Designing a minibinder against adenosylmethionine decarboxylase

The binder covers a patch of adenosylmethionine decarboxylase where a helix lies beside an exposed beta strand. The strand offers backbone hydrogen bonds, and charged side chains surround a few nonpolar ones.

Target sequence: MFGPHLILDLYGCRKDKLRDKSYIKEFLEYLPNELGLTKISEAVVNYYKTPTPGISGFILISESHITVHTFIEEGYAAIDIFSCKEFDADLATKIISETFEPKKLERKLLNRGVHYPMSLRKAIQRNLRERVTYVVK

Starting binder, 86 residues: GKLVVFVIYNDDDDDDDDEFVTIFKGKDPDEIAKDVEAFIKRAKRRAKKSKKGRRRYRSMRFVIFAPGSRKPVERLPDEALAFVKQ

Modelled complex:
């Protein structure tokens, strides 16, 4: 397996947090350290107005990324953490909820690159099993 | 610091692996306990009324961060209320 991908949808966030560019940049800069992930870029954060006002930002970490997209008037934020290293998803959820203060959130944790790196023989065997039993919960 | 409680459950109407998270947080554990208790009672009531409610309740777990803690504890609904009051 290559690594985990945590996907978060935040509802009912504090709008003052969702519109604060510097706050979101700081969040992207510090979250990797809190999760034991290695930054390889500065955070990039931009306002957008169309189709609805928001902020989009990301930071690169070793072999992956963290992204944030806010929809200020809707009180909604979409956040991704994709990493080749394991990280504590519950801790990530806590930090993110403290940052944006959603009333409710949804999350999904995916295992990306299930066959990477894998020998040809093992990849063939896994593909046969996954055709019959593929369900991620 | 604040007490933070995640209530995590699945909506399994459609093979979707999405987890729903309801958040209770605050400095007063008695207020958090009231909110948690009300949530559990509602969930138990829905579980008695439908297969959807029963599946949701079976998936339900509580992830609890004590004030200032980075290490959560996980509890099932019946145990979570007692833990929150500590």
């Amino acid at each position: 397996m290559f690594g985990p991908h945590l996907i978060l949808d935040l509802y009912g966030c504090r709008k003052d947090k969702l519109r604060d560019k510097s706050y979101i940049k700081e969040f992207l800069e510090y979250l990797p350290n809190e999760l034991g992930l290695t930054k390889i870029s500065e955070a990039v954060v931009n306002y957008y107005k169309t189709p609805t006002p928001g902020i989009s930002g990301f930071i690169l970490i070793s072999e992956s990324h963290i992204t944030v997209h806010t929809f200020i008037e809707e009180g909604y934020a979409a956040i991704d953490i994709f990493s080749c290293k394991e990280f504590d998803a519950d801790l990530a959820t806590k930090i993110i909820s403290e940052t944006f203060e959603p009333k409710k959130l949804e999350r999904k944790l995916l295992n990306r690159g299930v066959h990477y790196p894998m020998s040809l023989r093992k990849a063939i065997q896994r593909n046969l099993r996954e055709r019959v039993t593929y369900v991620v919960k | 610091g604040k007490l933070v409680v995640f209530v995590i459950y699945n909506d399994d109407d459609d093979d979707d692996d999405d987890e729903f998270v309801t958040i209770f947080k605050g400095k007063d554990p008695d207020e958090i306990a009231k909110d948690v208790e009300a949530f559990i009672k509602r969930a138990k009531r829905r579980a008695k009324k439908s297969k959807k409610g029963r599946r949701r309740y079976r998936s339900m777990r509580f992830v609890i961060f004590a004030p200032g803690s980075r290490k959560p504890v996980e509890r099932l609904p019946d145990e979570a209320l007692a833990f929150v009051k500590q």

At the start, binder Glu19 and Val21 pair their backbones with target Arg107 and Leu105, while binder Phe6, Val63 and Phe65 rest on the helix. All structures and outcomes here are computed, by comparing predicted interfaces, rather than measured. Each mutant is an edited copy of the reference, the best binder so far, and is compared with it.

What follows from changing phenylalanine 6 to leucine, isoleucine 8 to histidine, tyrosine 9 to asparagine and arginine 70 to methionine?

Prediction: Affinity is expected to stay about the same, so the reference stands. Binder position 6 loses target Lys94, and position 70 loses its bonds to target Glu34. New packing may compensate: binder His8, Val4 and Phe65 meet target Arg107, Lys94 and Leu91, respectively.

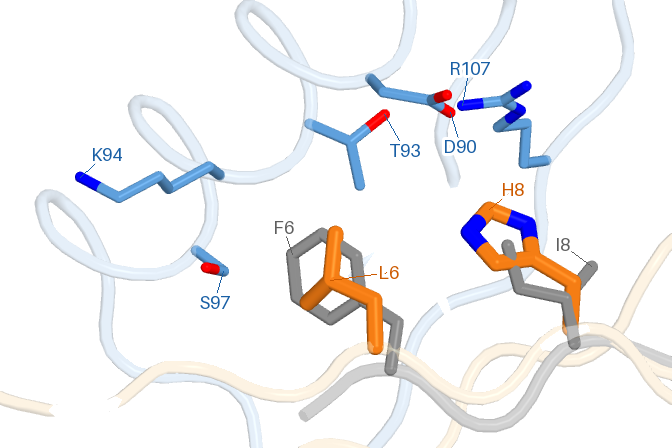
Phenylalanine 6 to leucine and isoleucine 8 to histidine, with old side chains gray, new ones orange, and target residues, including Thr93, Lys94 and Arg107, blue. In every panel, a dashed line is a polar contact in that particular model; the text goes by what most predictions agree on, which may be fewer bonds.

What about phenylalanine 20 to leucine with phenylalanine 65 to leucine?

Prediction: The modelled interface deteriorates. The original rings lie against target Glu106 and against target Asp90 and Lys94, respectively. Leucine may cover less surface, but the mutant cannot be placed reliably, and neither edit is isolated.

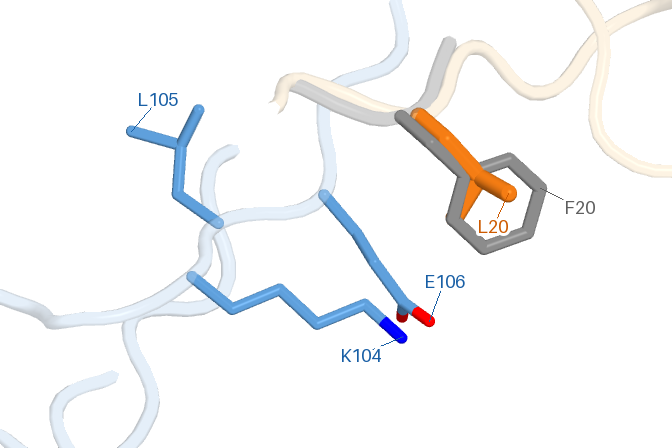
Phenylalanine 20 to leucine, near target Lys104, Leu105 and Glu106.

How does the binder respond to glutamate 19 to aspartate plus valine 21 to leucine?

Prediction: This pair is predicted to impair binding. Both edits alter residues that pair with the target strand, and no dependable pose remains to show which contacts suffer.

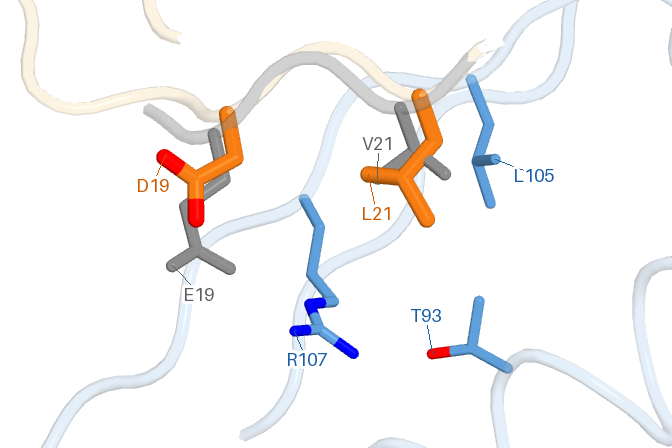
Glutamate 19 to aspartate and valine 21 to leucine, near target Thr93, Leu105 and Arg107.

What does valine 21 to isoleucine do?

Prediction: The modelled interface improves, and this mutant becomes the reference. Binder Ile21 keeps the backbone bond to target Leu105 and the packing against target Leu105 and Arg107. Its extra carbon may fill the space better, though the unchanged contacts do not establish that.

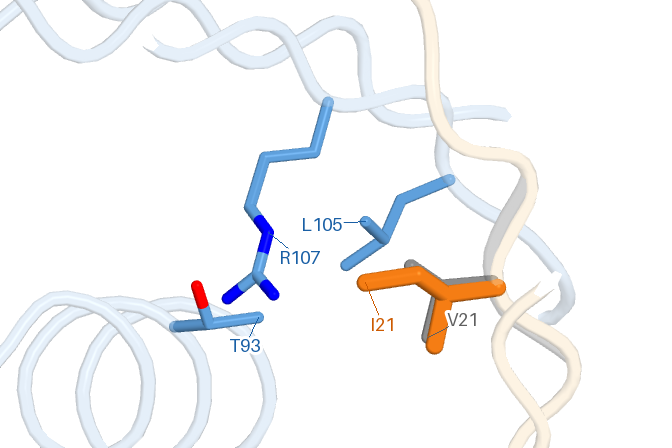
Valine 21 to isoleucine, beside target Thr93, Leu105 and Arg107.

And valine 84 to leucine?

Prediction: Modelled affinity holds level, and the edit is dropped. Neither side chain makes a lasting target contact from this binder helix.

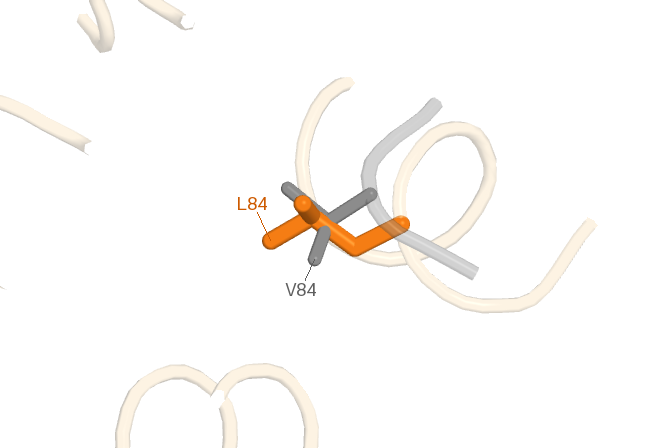
Valine 84 to leucine, with no target residue near enough to draw.

What comes of arginine 70 to lysine?

Prediction: Little change in binding is expected, so arginine stays. In this binder loop, lysine preserves the salt bridge to target Glu34 and the contact with target Leu91. The lost hydrogen bond to that glutamate's backbone appears dispensable.

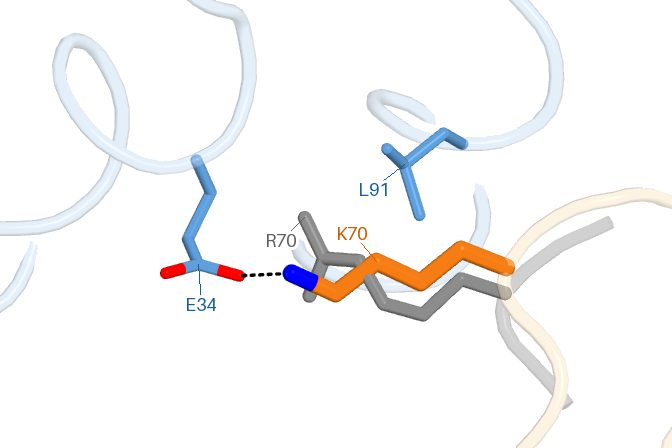
Arginine 70 to lysine, beside target Glu34 and Leu91.

How does glutamate 19 to threonine fare?

Prediction: Computed affinity falls sharply, and the binder finds no convincing position. Short, neutral threonine cannot reproduce the salt bridge to target Arg107, which may matter when nothing compensates for it.

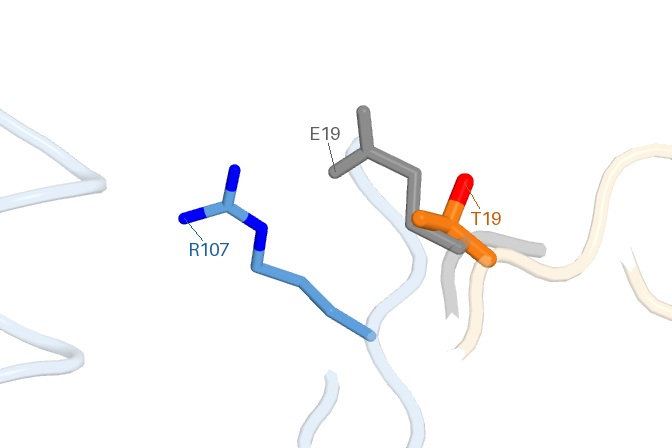
Glutamate 19 to threonine, beside target Arg107.

What about glutamate 19 to aspartate alone?

Prediction: The edit is expected to reduce affinity. Binder Asp19 retains the backbone bond and packing with target Arg107 but loses the salt bridge, probably because it is one carbon shorter. Added packing between binder Ile23 and target Leu105 does not make up the difference.

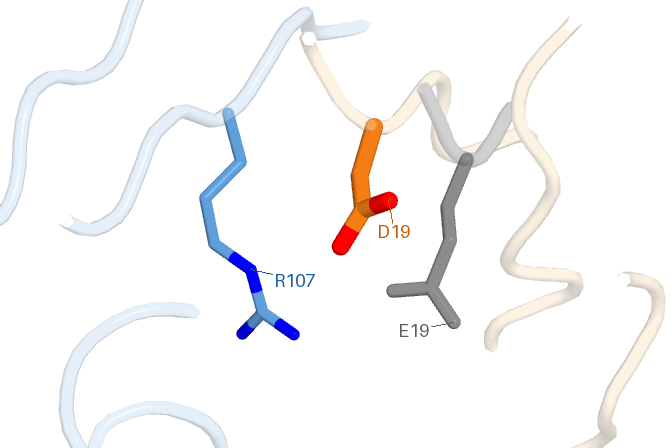
Glutamate 19 to aspartate, beside target Arg107.

What happens with phenylalanine 20 to valine, lysine 25 to glutamate, phenylalanine 65 to glutamate and arginine 70 to leucine?

Prediction: The modelled interface deteriorates severely, leaving no trustworthy pose. The salt bridge to target Glu34 becomes impossible, and binder Glu65 would put a negative charge where a ring met target Asp90. Either could contribute, but the edits cannot be separated.

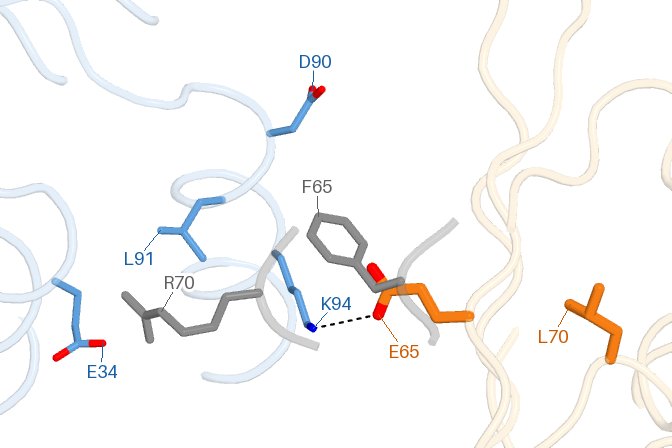
Phenylalanine 65 to glutamate and arginine 70 to leucine, near target Glu34, Asp90, Leu91 and Lys94.

What is the effect of phenylalanine 20 to tyrosine?

Prediction: Expected affinity hardly moves, and the reference remains. Phenylalanine rests on target Glu106, whereas tyrosine only grazes it and target Leu105. Elsewhere, binder Val4 picks up target Lys94.

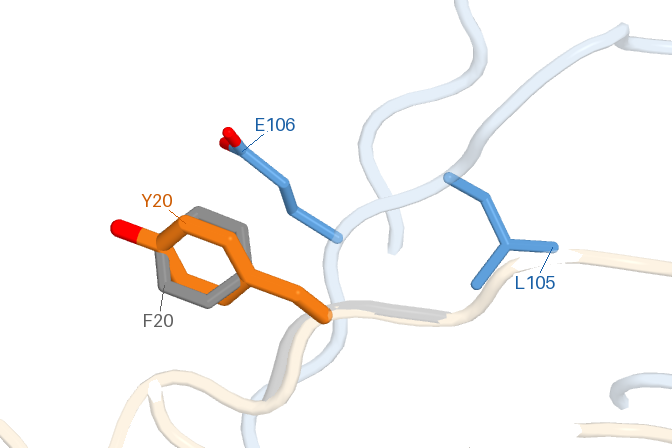
Phenylalanine 20 to tyrosine, near target Leu105 and Glu106.

What do threonine 22 to aspartate and lysine 25 to leucine do together?

Prediction: They are predicted to improve binding greatly, and both are carried forward. Binder position 22, previously without a stable contact, now meets target Lys104, whose charge suits aspartate. Binder Leu25 settles against target Ser97, which lysine only brushed. Binder Phe6 and Ile23 also reach that serine, and binder Val4 reaches target Glu98. This suggests closer seating on the helix, though neither edit can take sole credit.

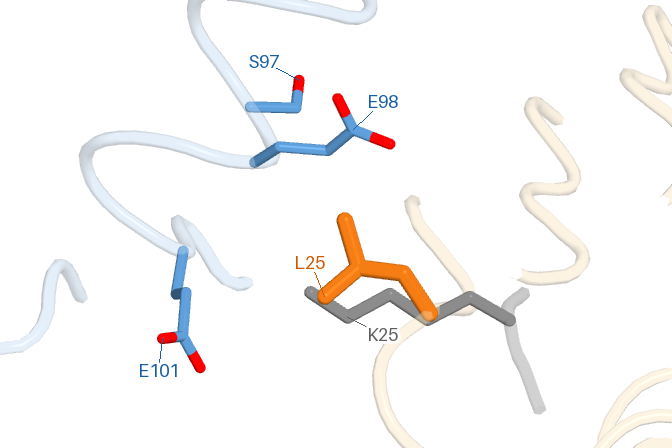
Lysine 25 to leucine, near target Ser97, Glu98 and Glu101.

How about glutamate 19 to aspartate with isoleucine 23 to lysine?

Prediction: Modelled affinity falls steeply, with no reliable arrangement of the complex. In the reference, binder Ile23 bonds to the backbone of target Lys103 and nestles among target Ser97, Pro102, Lys104 and Leu105. Burying a charge there plausibly adds to the cost already seen for aspartate.

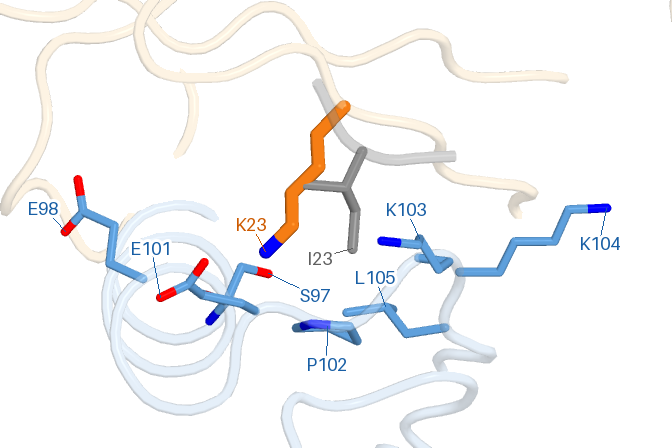
Isoleucine 23 to lysine, overlaid on the reference pose, near target Ser97, Pro102, Lys103 and Leu105.

And isoleucine 23 to valine?

Prediction: This edit is expected to enhance affinity, and it joins the reference. Binder Val23 keeps the backbone bond and its contacts with target Pro102 and Leu105, trading packing on target Ser97 and Lys104 for Lys103. Binder Leu25 gains target Glu101. A smaller nonpolar side chain may fit more comfortably here.

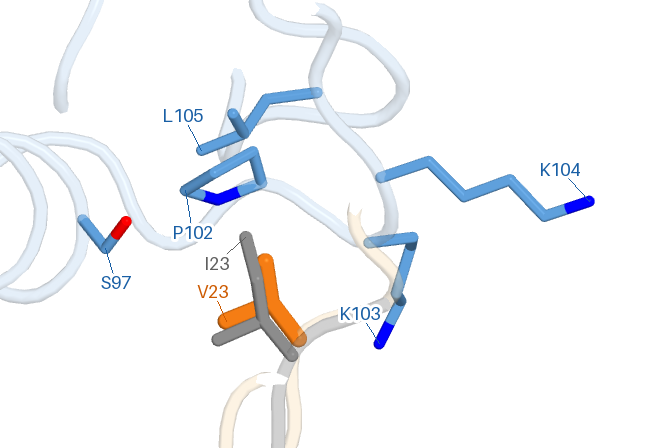
Isoleucine 23 to valine, among target Ser97, Pro102, Lys103, Lys104 and Leu105.

What does aspartate 13 to glutamate bring?

Prediction: The modelled interface is essentially unchanged, so aspartate stays. This binder loop position has no consistent target partner with either residue.

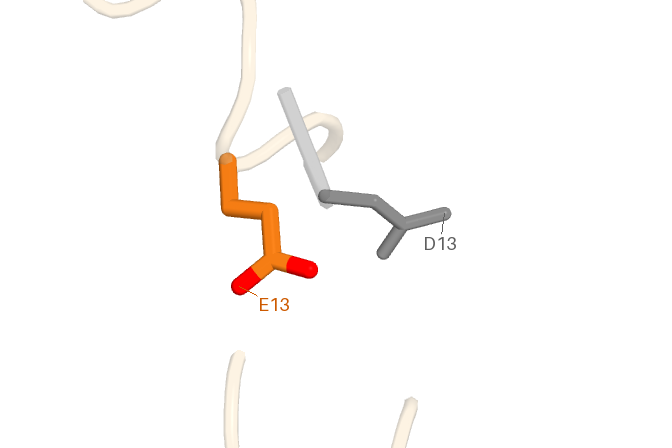
Aspartate 13 to glutamate, with no target residue close enough to show.

What results from aspartate 18 to leucine, phenylalanine 20 to lysine, aspartate 30 to alanine and glutamate 74 to arginine?

Prediction: Computed affinity rises, making this mutant the reference. Binder Leu18 gives up a salt bridge to target Lys108 but lies against both it and target Glu106, while binder Asp15 takes over the bridge. Binder Arg74 forms a new salt bridge with target Asp90, which binder Val63 also contacts, and binder Tyr9 gains a hydrogen bond to target Lys104. Binder Lys20 only skims the target strand, and binder Ala30 has no regular partner. Better charge matching may explain the gain, which belongs to the edits as a group.

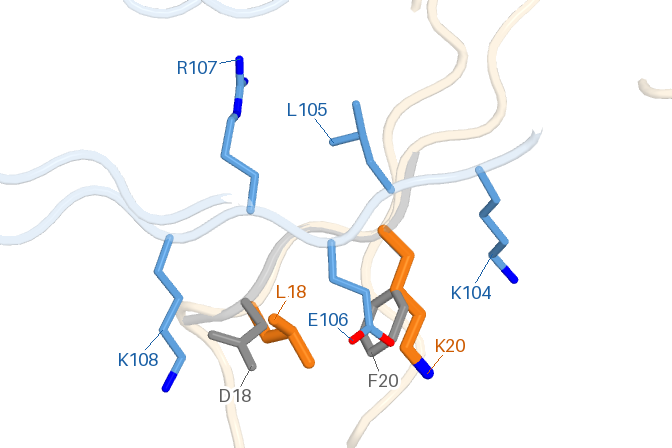
Aspartate 18 to leucine and phenylalanine 20 to lysine, along target Lys104 through Lys108.

How do glutamate 19 to tyrosine and valine 63 to lysine fare?

Prediction: Binding is predicted to be similar, and neither edit is kept. Binder Tyr19 holds only the backbone bond to target Arg107. New salt bridges, from binder Lys63 to target Asp90 and binder Lys71 to target Asp88, may offset the lost side-chain contacts, although binder Arg74 loses its own bridge.

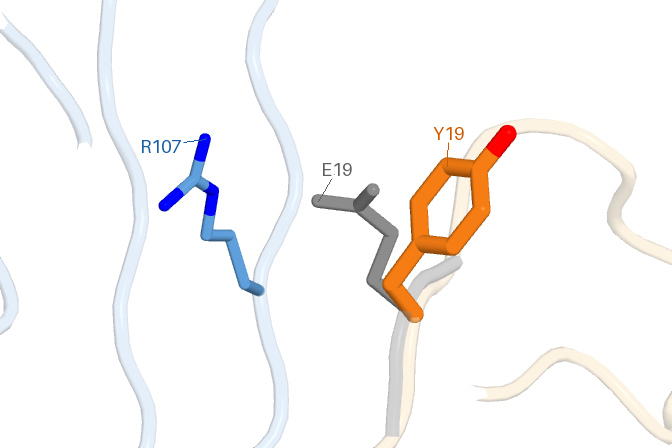
Glutamate 19 to tyrosine, beside target Arg107.

What about aspartate 16 to proline?

Prediction: Modelled affinity stays much the same, and the reference stands. Proline restricts the backbone, but this binder loop position makes no persistent target contact before or after.

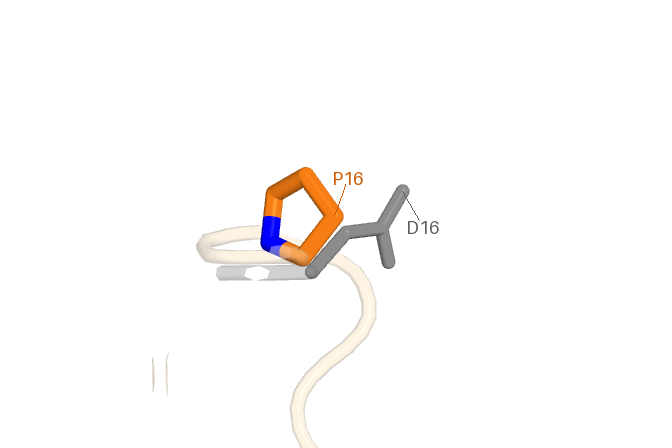
Aspartate 16 to proline, with no target residue within drawing range.

What follows from tyrosine 9 to asparagine with isoleucine 21 to lysine?

Prediction: The pair is expected to reduce affinity greatly, and no credible pose emerges. Lysine puts a charge where isoleucine met target Leu105 and positive Arg107, while asparagine may miss tyrosine's hydrogen bond to target Lys104. Their separate costs are unknown.

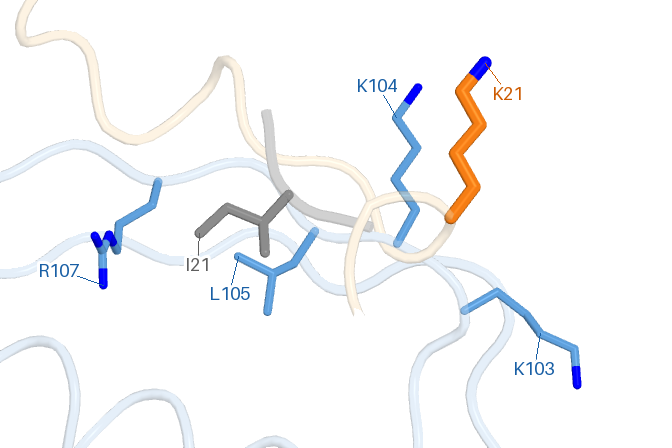
Isoleucine 21 to lysine, overlaid on the reference pose, near target Lys103, Lys104, Leu105 and Arg107.

The best design overall carries Leu18, Lys20, Ile21, Asp22, Val23, Leu25, Ala30 and Arg74. Its interface is confidently modelled, and it is predicted to bind far better than the starting binder.

Final sequence: GKLVVFVIYNDDDDDDDLEKIDVFLGKDPAEIAKDVEAFIKRAKRRAKKSKKGRRRYRSMRFVIFAPGSRKPVRRLPDEALAFVKQ

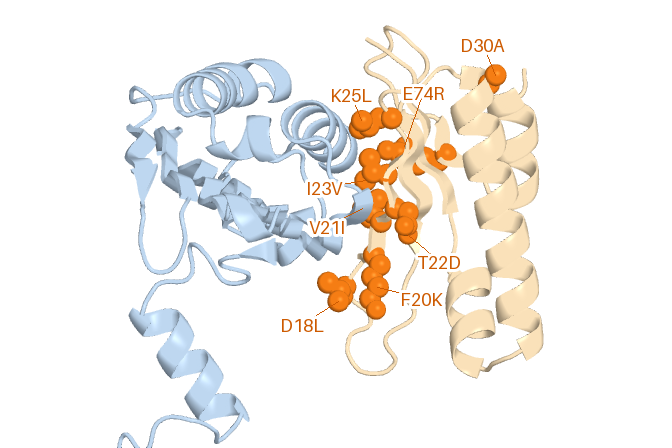
The final complex, with the target pale blue, the binder pale orange and side chains that differ from the start as orange spheres.

What does this target want from a binder?

The predictions favor a strand whose positions 19, 21 and 23 pair with the backbones of target Arg107, Leu105 and Lys103. They prefer branched nonpolar side chains at binder positions 21 and 23, isoleucine and valine respectively, and a glutamate at 19 long enough to bridge to the arginine. Tyrosine at 19 is tolerated in a mutant with new salt bridges elsewhere.

Against the target helix, the favored design places nonpolar Val4, Phe6, Leu25, Val63 and Phe65. Around them, binder Asp15, Arg70 and Arg74 complement target Lys108, Glu34 and Asp90. Support for binder Leu18, Asp22, Leu25 and Arg74 comes only from combined edits.

The predictions disfavor aspartate or threonine at binder position 19 and, on evidence from combined edits, lysine at 21 or 23 and loss of the ring at 65. Single edits away from the interface offer no predicted gain.